Designing a nanobody against a helix-turn-helix protein

An arginine, with its long arm and positively charged tip, sits at the end of a helix in the target, a DNA-binding helix-turn-helix protein from unclassified Erysipelotrichaceae. The binder is a nanobody with three binding loops, CDR1, CDR2 and CDR3. All structures and binding outcomes here are computed predictions, and none has been measured.

Target sequence: MIGGVCMHIGGKIKDLRKQRGLSQKELASSIGISASFLSDIEKERSNPSFDKLQRLCVVLNVQPGYFLSHENTYSEYNSLYTEIMKLMKCVETWDEADLLELYNYLKVKTITQRNKKL

Starting nanobody: QVQLQESGGGLVQAGGSLRLSCAASGIIFSLSHMAWYRQTPGKQRERIAIILLNGDTFYVDSVKGRFTISRDDAKNTMYLQMNSLIPEDTAVYYCNLRELPGYGAKEFWGRGTQVTVSS

Folding the sequences together gives this model.
């Protein structure tokens, strides 16, 4: 459910689906709805529930809230950030020497990035 | 630079099996939808299998139950297991990757590998 209705959600879904090379039938199947309901959503004749929006984010690989924004500001940086966060979960099994190396890299990089924002 | 390398094609008798591999480099493999296409001379290239980021798979009817697409993100490799091959499966098989780093997804193709099924 979307408070403060955004009438362009259907267009965003259609654009992403085509970019991912998916048919309506394939996407609808992956998120557990009928192809006809997805067609209505893309034509903005129906709205997906919040649960279906969350499933769309997973299948289409967009960050949470993408469909709730009035902006088409999703970028390649955001996708890479998500991949980085997946890698960080693997870090839980690393030994201390490897963790220290990563920590030192991130510390230096953080200082560098802070200076760029001036 | 993205590089895609198919392997595992060749000549096989009807009823036999082959396993195609597509090794990728220079791409964020875990952020890609991956697919296999095939093409026979004089026909358009046909998508026969696709595997999504969530692991969902879809197949054309002509290969359902016989072909299995899979991915190994740790090895940056996609596979197509082809069982119960028939002469109609003879084609050049192409791997296809659609990298999904946000808006404006990039698409990449392998050079193809020949599969020939003799009767």
């Amino acid at each position: 459910m979307i408070g403060g209705v955004c009438m362009h959600i259907g267009g965003k879904i259609k654009d992403l689906r085509k970019q991912r090379g998916l048919s309506q039938k394939e996407l609808a199947s992956s998120i557990g709805i009928s192809a006809s309901f997805l067609s209505d959503i893309e034509k903005e004749r129906s709205n997906p529930s919040f649960d279906k929006l969350q499933r769309l984010c997973v299948v289409l690989n967009v960050q949470p809230g993408y469909f709730l924004s009035h902006e088409n500001t999703y970028s390649e940086y955001n996708s890479l950030y998500t991949e980085i966060m997946k890698l960080m979960k693997c870090v839980e099994t690393w030994d201390e020497a490897d963790l220290l190396e990563l920590y030192n890299y991130l510390k230096v990089k953080t200082i560098t990035q802070r200076n760029k924002k001036l | 630079q993205v590089q895609l390398q198919e392997s595992g094609g060749g000549l096989v008798q009807a009823g036999g099996s082959l396993r195609l591999s597509c090794a990728a480099s220079g791409i964020i493999f875990s952020l890609s939808h991956m697919a296999w296409y095939r093409q026979t001379p004089g026909k358009q290239r046909e998508r026969i299998a696709i595997i999504l980021l969530n692991g969902d798979t879809f197949y054309v009817d002509s290969v359902k139950g016989r072909f299995t697409i899979s991915r190994d993100d740790a090895k940056n490799t996609m596979y197509l297991q082809m069982n119960s091959l028939i002469p109609e499966d003879t084609a050049v098989y192409y791997c296809n990757l659609r990298e999904l780093p946000g808006y404006g997804a990039k698409e990449f193709w392998g050079r193809g590998t020949q599969v020939t099924v003799s009767s």

Numbering runs sequentially along each chain and follows no antibody scheme. Edited residues are always the nanobody's, and the partners they touch are the target's. Each variant is built on the running best and compared with it.

1. This variant changes leucine 100 to threonine in CDR3. The starting design has no reliable placement on the target, so Leu100 has no contacts to describe. Is it true that the edit would leave predicted binding unaffected? Yes, essentially unaffected. The smaller, polar threonine leaves the placement just as uncertain, which says little about what this position prefers. The starting design remains the running best.

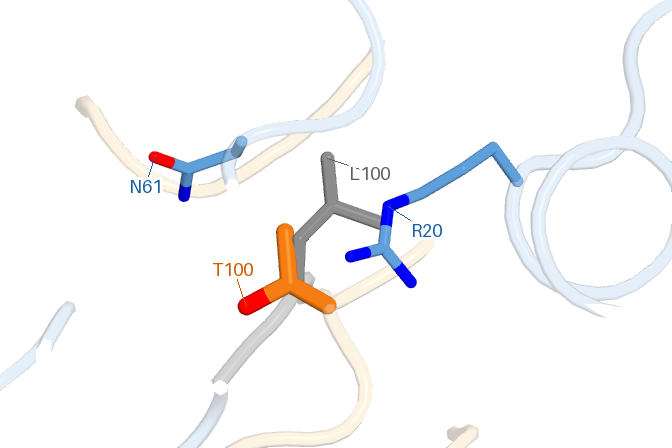
Leucine 100 to threonine near target Arg20 and Asn61, with the old side chain gray, the new one orange and target residues blue. Throughout, dashed lines are the polar contacts of just the one model drawn; the discussion ignores those that don't recur across predictions.

2. Two edits come together, leucine 31 to isoleucine in CDR1 and tyrosine 103 to valine in CDR3, neither at a residue with established contacts. True or false: the pair would favor predicted binding. True, and it becomes the running best. The nanobody now settles into place. Val103 rests against Tyr66 and hydrogen-bonds through its backbone to Arg20, while Ile31 grazes Asn61. A compact valine may let the loop approach more closely than tyrosine does, but the two edits cannot be credited separately.

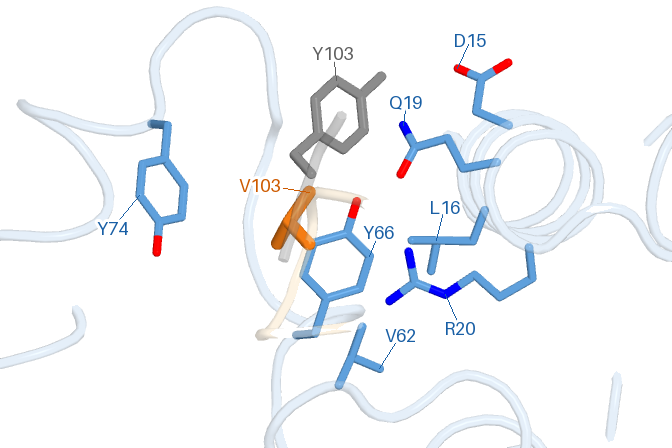
Tyrosine 103 to valine among target Leu16, Gln19, Arg20, Tyr66 and Tyr74.

3. This variant combines leucine 53 to valine and aspartate 56 to asparagine in CDR2 with arginine 98 to tryptophan in CDR3. Leu53 lies against Asn61, and Asp56 hydrogen-bonds to Ser30. Arg98 leans on Arg20 and hydrogen-bonds to the backbone of Gln19. Should the variant count as a predicted downgrade? Yes, and it is dropped. The nanobody no longer docks reliably. With shape or charge altered at three contact positions, no single edit can be blamed.

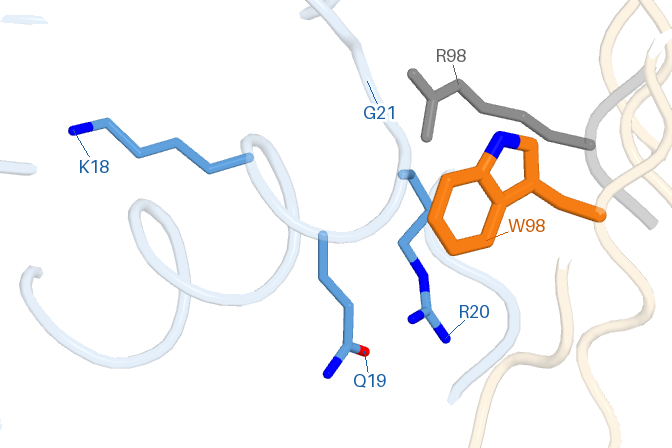
Arginine 98 to tryptophan beside target Lys18, Gln19, Arg20 and Gly21.

4. The edits are leucine 52 to valine in CDR2 and glycine 102 to leucine in CDR3. Leu52 touches Leu22, and the backbone of Gly102 hydrogen-bonds to Arg20. Would they leave modelled binding unchanged? No, it falls sharply, and no dependable placement remains. Valine may fall short of Leu22, or leucine may crowd a turn suited to glycine, but the pair cannot tell us which.

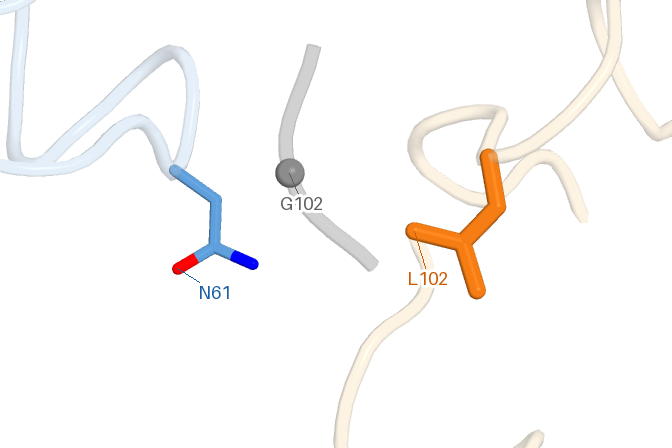
Glycine 102 to leucine near target Asn61.

5. Aspartate 56 to asparagine now comes alone, at the residue that hydrogen-bonds to Ser30. True or false: this edit would favor predicted binding. False; it strongly disfavors it, and the docking becomes uncertain. Asparagine has nearly the same shape but replaces a charged oxygen with a hydrogen-bond donor. That amide may suit the surroundings of Ser30 poorly, although the contacts do not explain so large a loss.

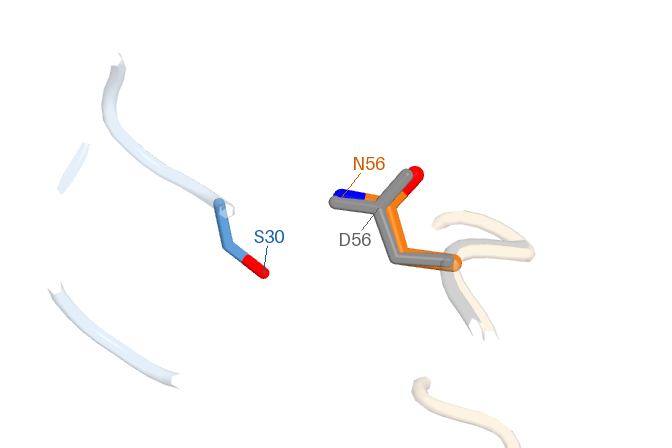
Aspartate 56 to asparagine beside target Ser30.

6. The same partner of Ser30 changes again, aspartate 56 to glutamine. Is this expected to be a downgrade from the running best? Yes, though a less severe one than asparagine. The model again cannot place the nanobody with confidence. Extra reach does not rescue the amide, which suggests that the mere ability to hydrogen-bond is not enough here.

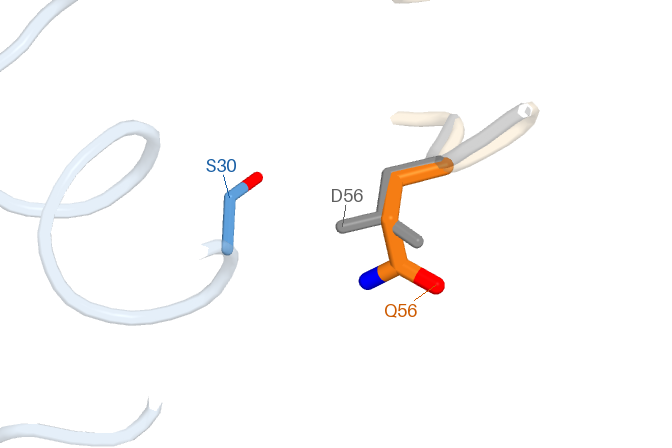
Aspartate 56 to glutamine beside target Ser30.

7. The edit is arginine 98 to serine. Arg98 lies along Arg20 and hydrogen-bonds to the backbone of Gln19. Is it true that predicted binding would be unaffected? No, it drops, and the docking is no longer reliable. Serine is polar but probably too short both to cover Arg20 and to reach the target's backbone.

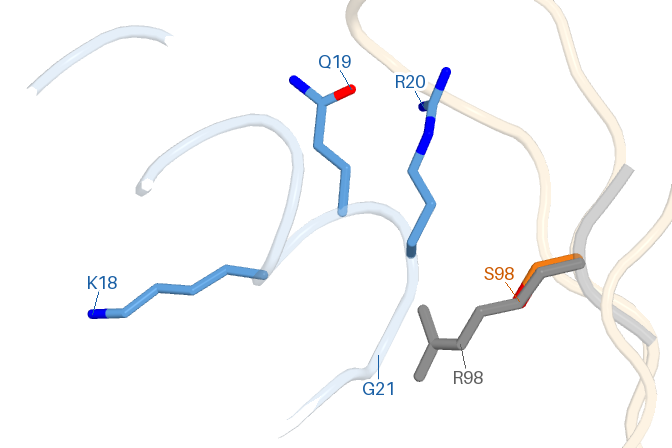
Arginine 98 to serine beside target Gln19, Arg20 and Gly21.

8. This variant changes phenylalanine 58 to histidine in CDR2, where the phenyl ring rests on Glu26 and Ser29. True or false: the edit would favor computed binding. False; it disfavors it, and leaves no clear placement. Histidine keeps a flat ring, but a smaller and more polar one, which may cover this helix surface less well.

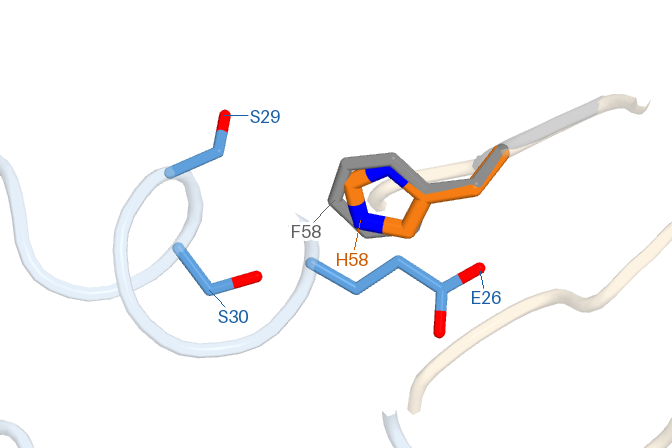
Phenylalanine 58 to histidine over target Glu26, Ser29 and Ser30.

9. The edit is leucine 100 to lysine. In the running best, Leu100 nestles against Arg20 and Asn61, and its backbone hydrogen-bonds to Asn61. Should we consider this a predicted downgrade? Yes. The nanobody loses its settled position. Lysine gives up a branched, nonpolar tip and would bring a positive charge close to Arg20, and either change could account for the drop.

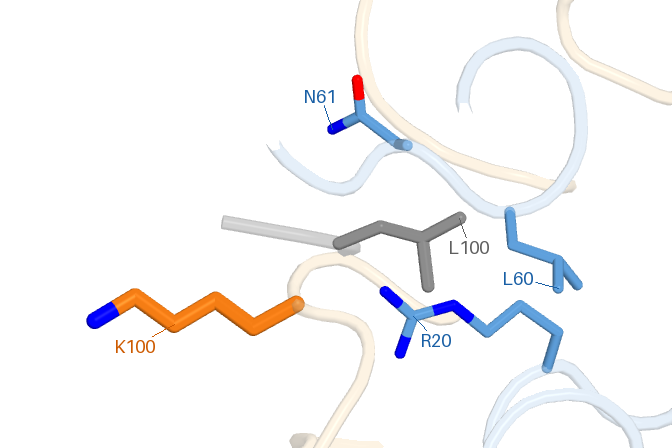
Leucine 100 to lysine near target Arg20, Leu60 and Asn61.

10. The ring on Glu26 and Ser29 is edited again, phenylalanine 58 to leucine. Would modelled binding stay the same? No, it drops steeply, and the model finds no convincing placement. Leucine is nonpolar yet fares worse than histidine, so a broad, flat face probably matters more here than hydrophobicity alone.

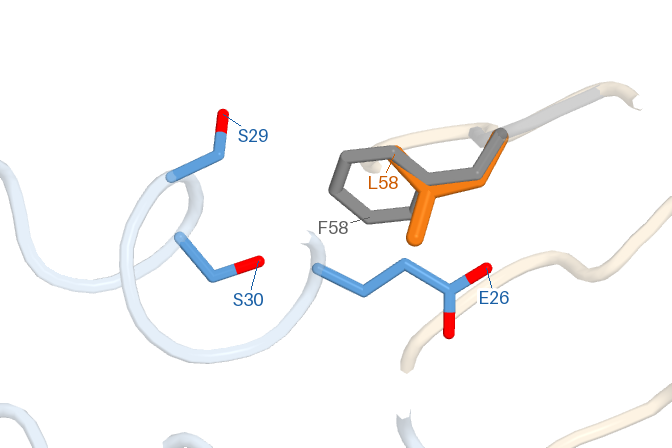
Phenylalanine 58 to leucine over target Glu26, Ser29 and Ser30.

11. This variant changes arginine 98 to glutamine, at the residue that touches Arg20 and hydrogen-bonds to the Gln19 backbone. True or false: it would favor predicted binding. True, and it becomes the running best. Gln98 keeps both interactions, although the nanobody's Leu52 loosens its contact with Leu22. Glutamine probably supplies the reach that serine lacks while removing a positive charge beside the target's arginine.

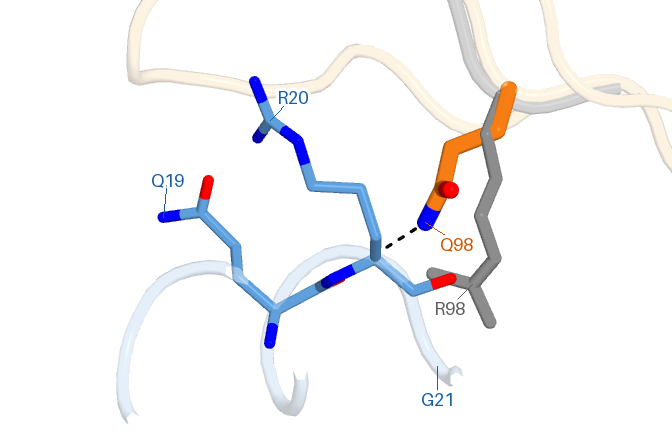
Arginine 98 to glutamine beside target Gln19, Arg20 and Gly21.

12. The edits are isoleucine 28 to threonine in CDR1, and asparagine 54 to tryptophan and aspartate 56 to glutamine in CDR2. Ile28 rests on Glu83, Asn54 brushes Ser30 and Val59, and Asp56 hydrogen-bonds to Ser30. Is the combination a predicted downgrade? Yes, a large one, with no trustworthy docking. Gln56 is unfavorable alone in variant 6. A bulky tryptophan or a smaller residue at 28 may add to the loss, but neither is isolated.

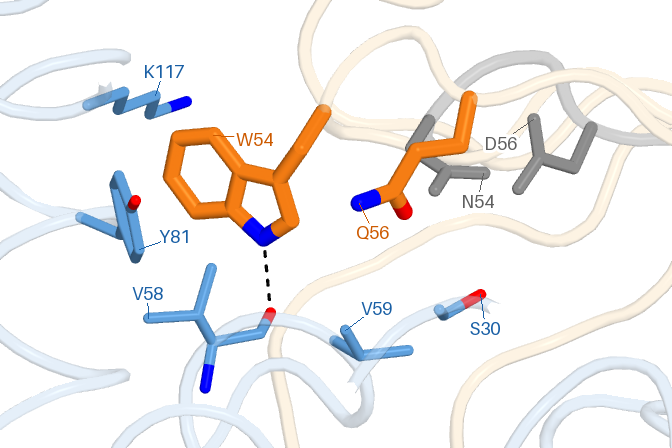
Asparagine 54 to tryptophan and aspartate 56 to glutamine near target Ser30, Val58 and Val59.

13. This variant combines aspartate 56 to asparagine with two CDR3 edits, glycine 102 to serine and alanine 105 to isoleucine. Asp56 hydrogen-bonds to Ser30, the Gly102 backbone hydrogen-bonds to Arg20, and Ala105 skims Gln19 and Arg20. Is it true that computed binding would be unaffected? No, it falls sharply, and the placement becomes uncertain. Asn56 alone causes a large loss in variant 5, so we learn little about the two CDR3 edits.

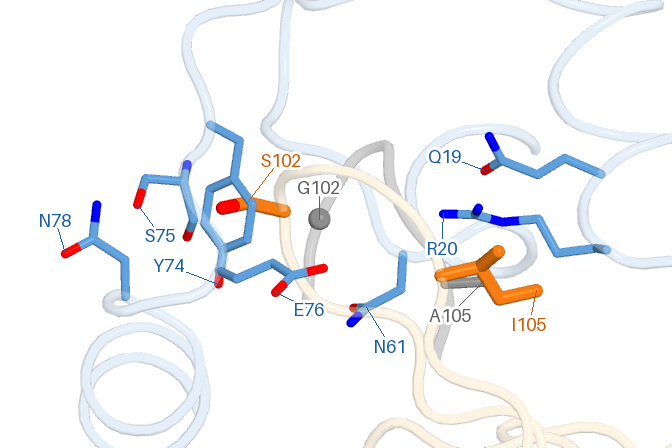
Glycine 102 to serine and alanine 105 to isoleucine near target Gln19, Arg20, Asn61 and Tyr74.

14. Glycine 102 to leucine now comes by itself, at the residue whose backbone hydrogen-bonds to Arg20. True or false: it would favor predicted binding. False; it strongly disfavors it. The nanobody shifts, and Leu102 meets Val62 but no longer bonds to Arg20. The neighboring Val103 also loses its backbone bond to Arg20 and its contact with Tyr66. Glycine's small size and flexibility probably let this stretch of backbone wrap around the arginine.

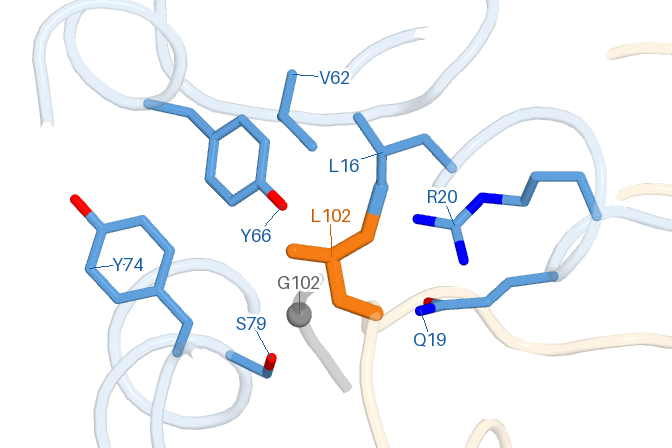
Glycine 102 to leucine among target Arg20, Val62, Tyr66 and Tyr74.

15. The edit is leucine 53 to phenylalanine, at the CDR2 residue lying against Asn61. Should this be considered a downgrade in the prediction? Yes, a severe one, and the nanobody no longer has a well-defined position. A rigid ring may be too large for the space beside the target's Val58, Val59 and Asn61.

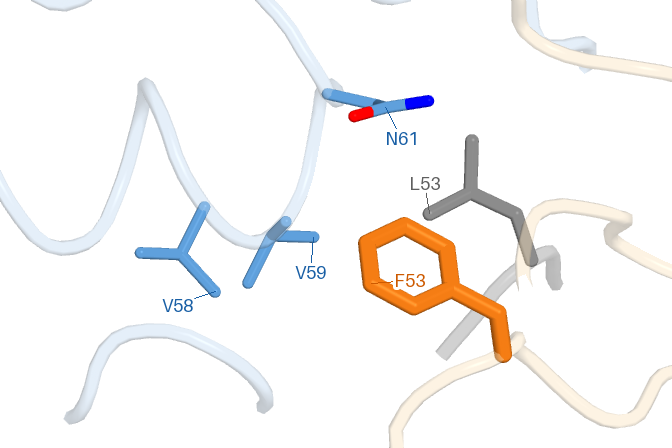
Leucine 53 to phenylalanine beside target Val58, Val59 and Asn61.

16. This variant changes leucine 52 to methionine. In the running best, Leu52 only lightly touches Leu22, Ser30 and Val59. Would the edit leave predicted binding as it is? No, it drops. Met52 presses more firmly on Leu22 and Ser30, but the nanobody's His33 loses its contact with Arg20 and its hydrogen bond to the Val59 backbone. The longer side chain seems to gain local contact at the expense of a neighbor's.

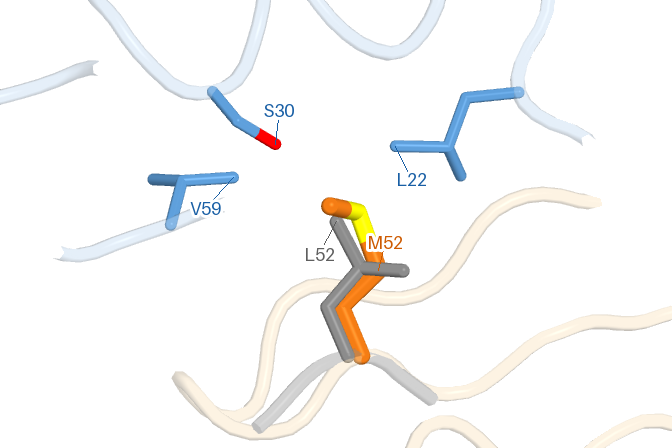
Leucine 52 to methionine near target Leu22, Ser30 and Val59.

17. The edit is glycine 104 to alanine in CDR3, where Gly104 grazes Gln19 and Arg20. True or false: it would favor modelled binding. True, and it becomes the running best. Ala104 touches the same residues just as lightly, while the nanobody shifts and its His33 loses contact with Arg20. The contacts do not explain the gain, though alanine may help by stiffening the loop.

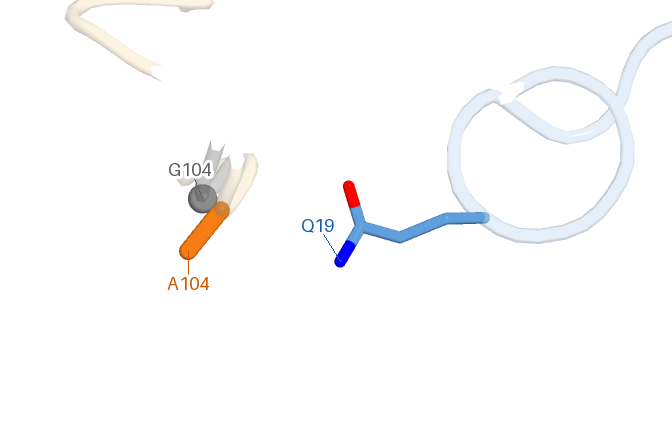
Glycine 104 to alanine beside target Gln19.

18. This variant combines leucine 53 to asparagine, aspartate 56 to alanine and proline 101 to leucine. Leu53 lies against Val58 and Asn61, Asp56 touches and hydrogen-bonds to Ser30, and Pro101 in CDR3 has no lasting contact. Is it a predicted downgrade? No, an upgrade, and all three edits are kept. Asn53 rests on Val59 and hydrogen-bonds to the backbones of Val58 and Val59, Ala56 stays against Ser30, and Leu101 reaches Leu80. Elsewhere in the nanobody, Ile31 settles on Asn61 and His33 on Arg20 and Val59, while Asn54 gives up a hydrogen bond to Ser30. The new backbone bonds and nonpolar contact plausibly outweigh the losses, but no edit is isolated. In this setting, at least, position 56 needs no negative charge.

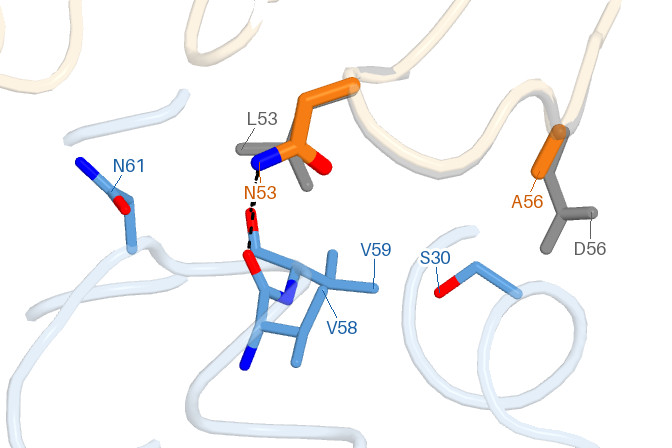
Leucine 53 to asparagine and aspartate 56 to alanine near target Ser30, Val58, Val59 and Asn61.

Variant 18 is the best design overall, carrying Ile31, Asn53, Ala56, Gln98, Leu101, Val103 and Ala104. It is predicted to bind far better than the starting nanobody, with moderate confidence in the modelled interface.

Final nanobody: QVQLQESGGGLVQAGGSLRLSCAASGIIFSISHMAWYRQTPGKQRERIAIILNNGATFYVDSVKGRFTISRDDAKNTMYLQMNSLIPEDTAVYYCNLQELLGVAAKEFWGRGTQVTVSS

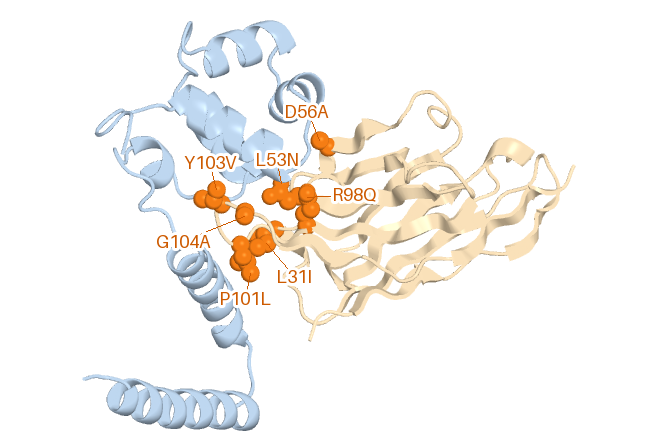
The whole final complex, with the target pale blue, the nanobody pale orange and side chains that differ from the start as orange spheres.

The predictions favor a binder that surrounds the target's Arg20 with backbone hydrogen bonds and uncharged side chains. In the nanobody, Gly102 and Val103 supply the backbone bonds, His33 and Leu100 lie against the arginine, and Gln98 has the reach to touch it and bond to its backbone. Nonpolar side chains extend the interface, with Val103 on the target's Leu16, Tyr66 and Tyr74, Leu101 on Leu80, and Ile28 and Ile31 on Glu83.

Along the target's stretch from Val58 to Asn61, the models favor hydrogen-bond partners, supplied by Asn53, His33 and the Leu100 backbone. The helix bearing Glu26, Ser29 and Ser30 suits the flat ring of Phe58, with Ala56 beside Ser30 and Asn54 bonded to that serine's backbone in the final model. Leu52 covers the target's Leu22, and the framework's Arg47, never varied, forms a salt bridge with Glu26.

On the nanobody, the predictions argue against bulk at 102, a phenyl ring at 53, methionine at 52, an amide at 56, a smaller ring or none at 58, a side chain as short as serine at 98, and positive charge at 98 or 100 beside the target's Arg20.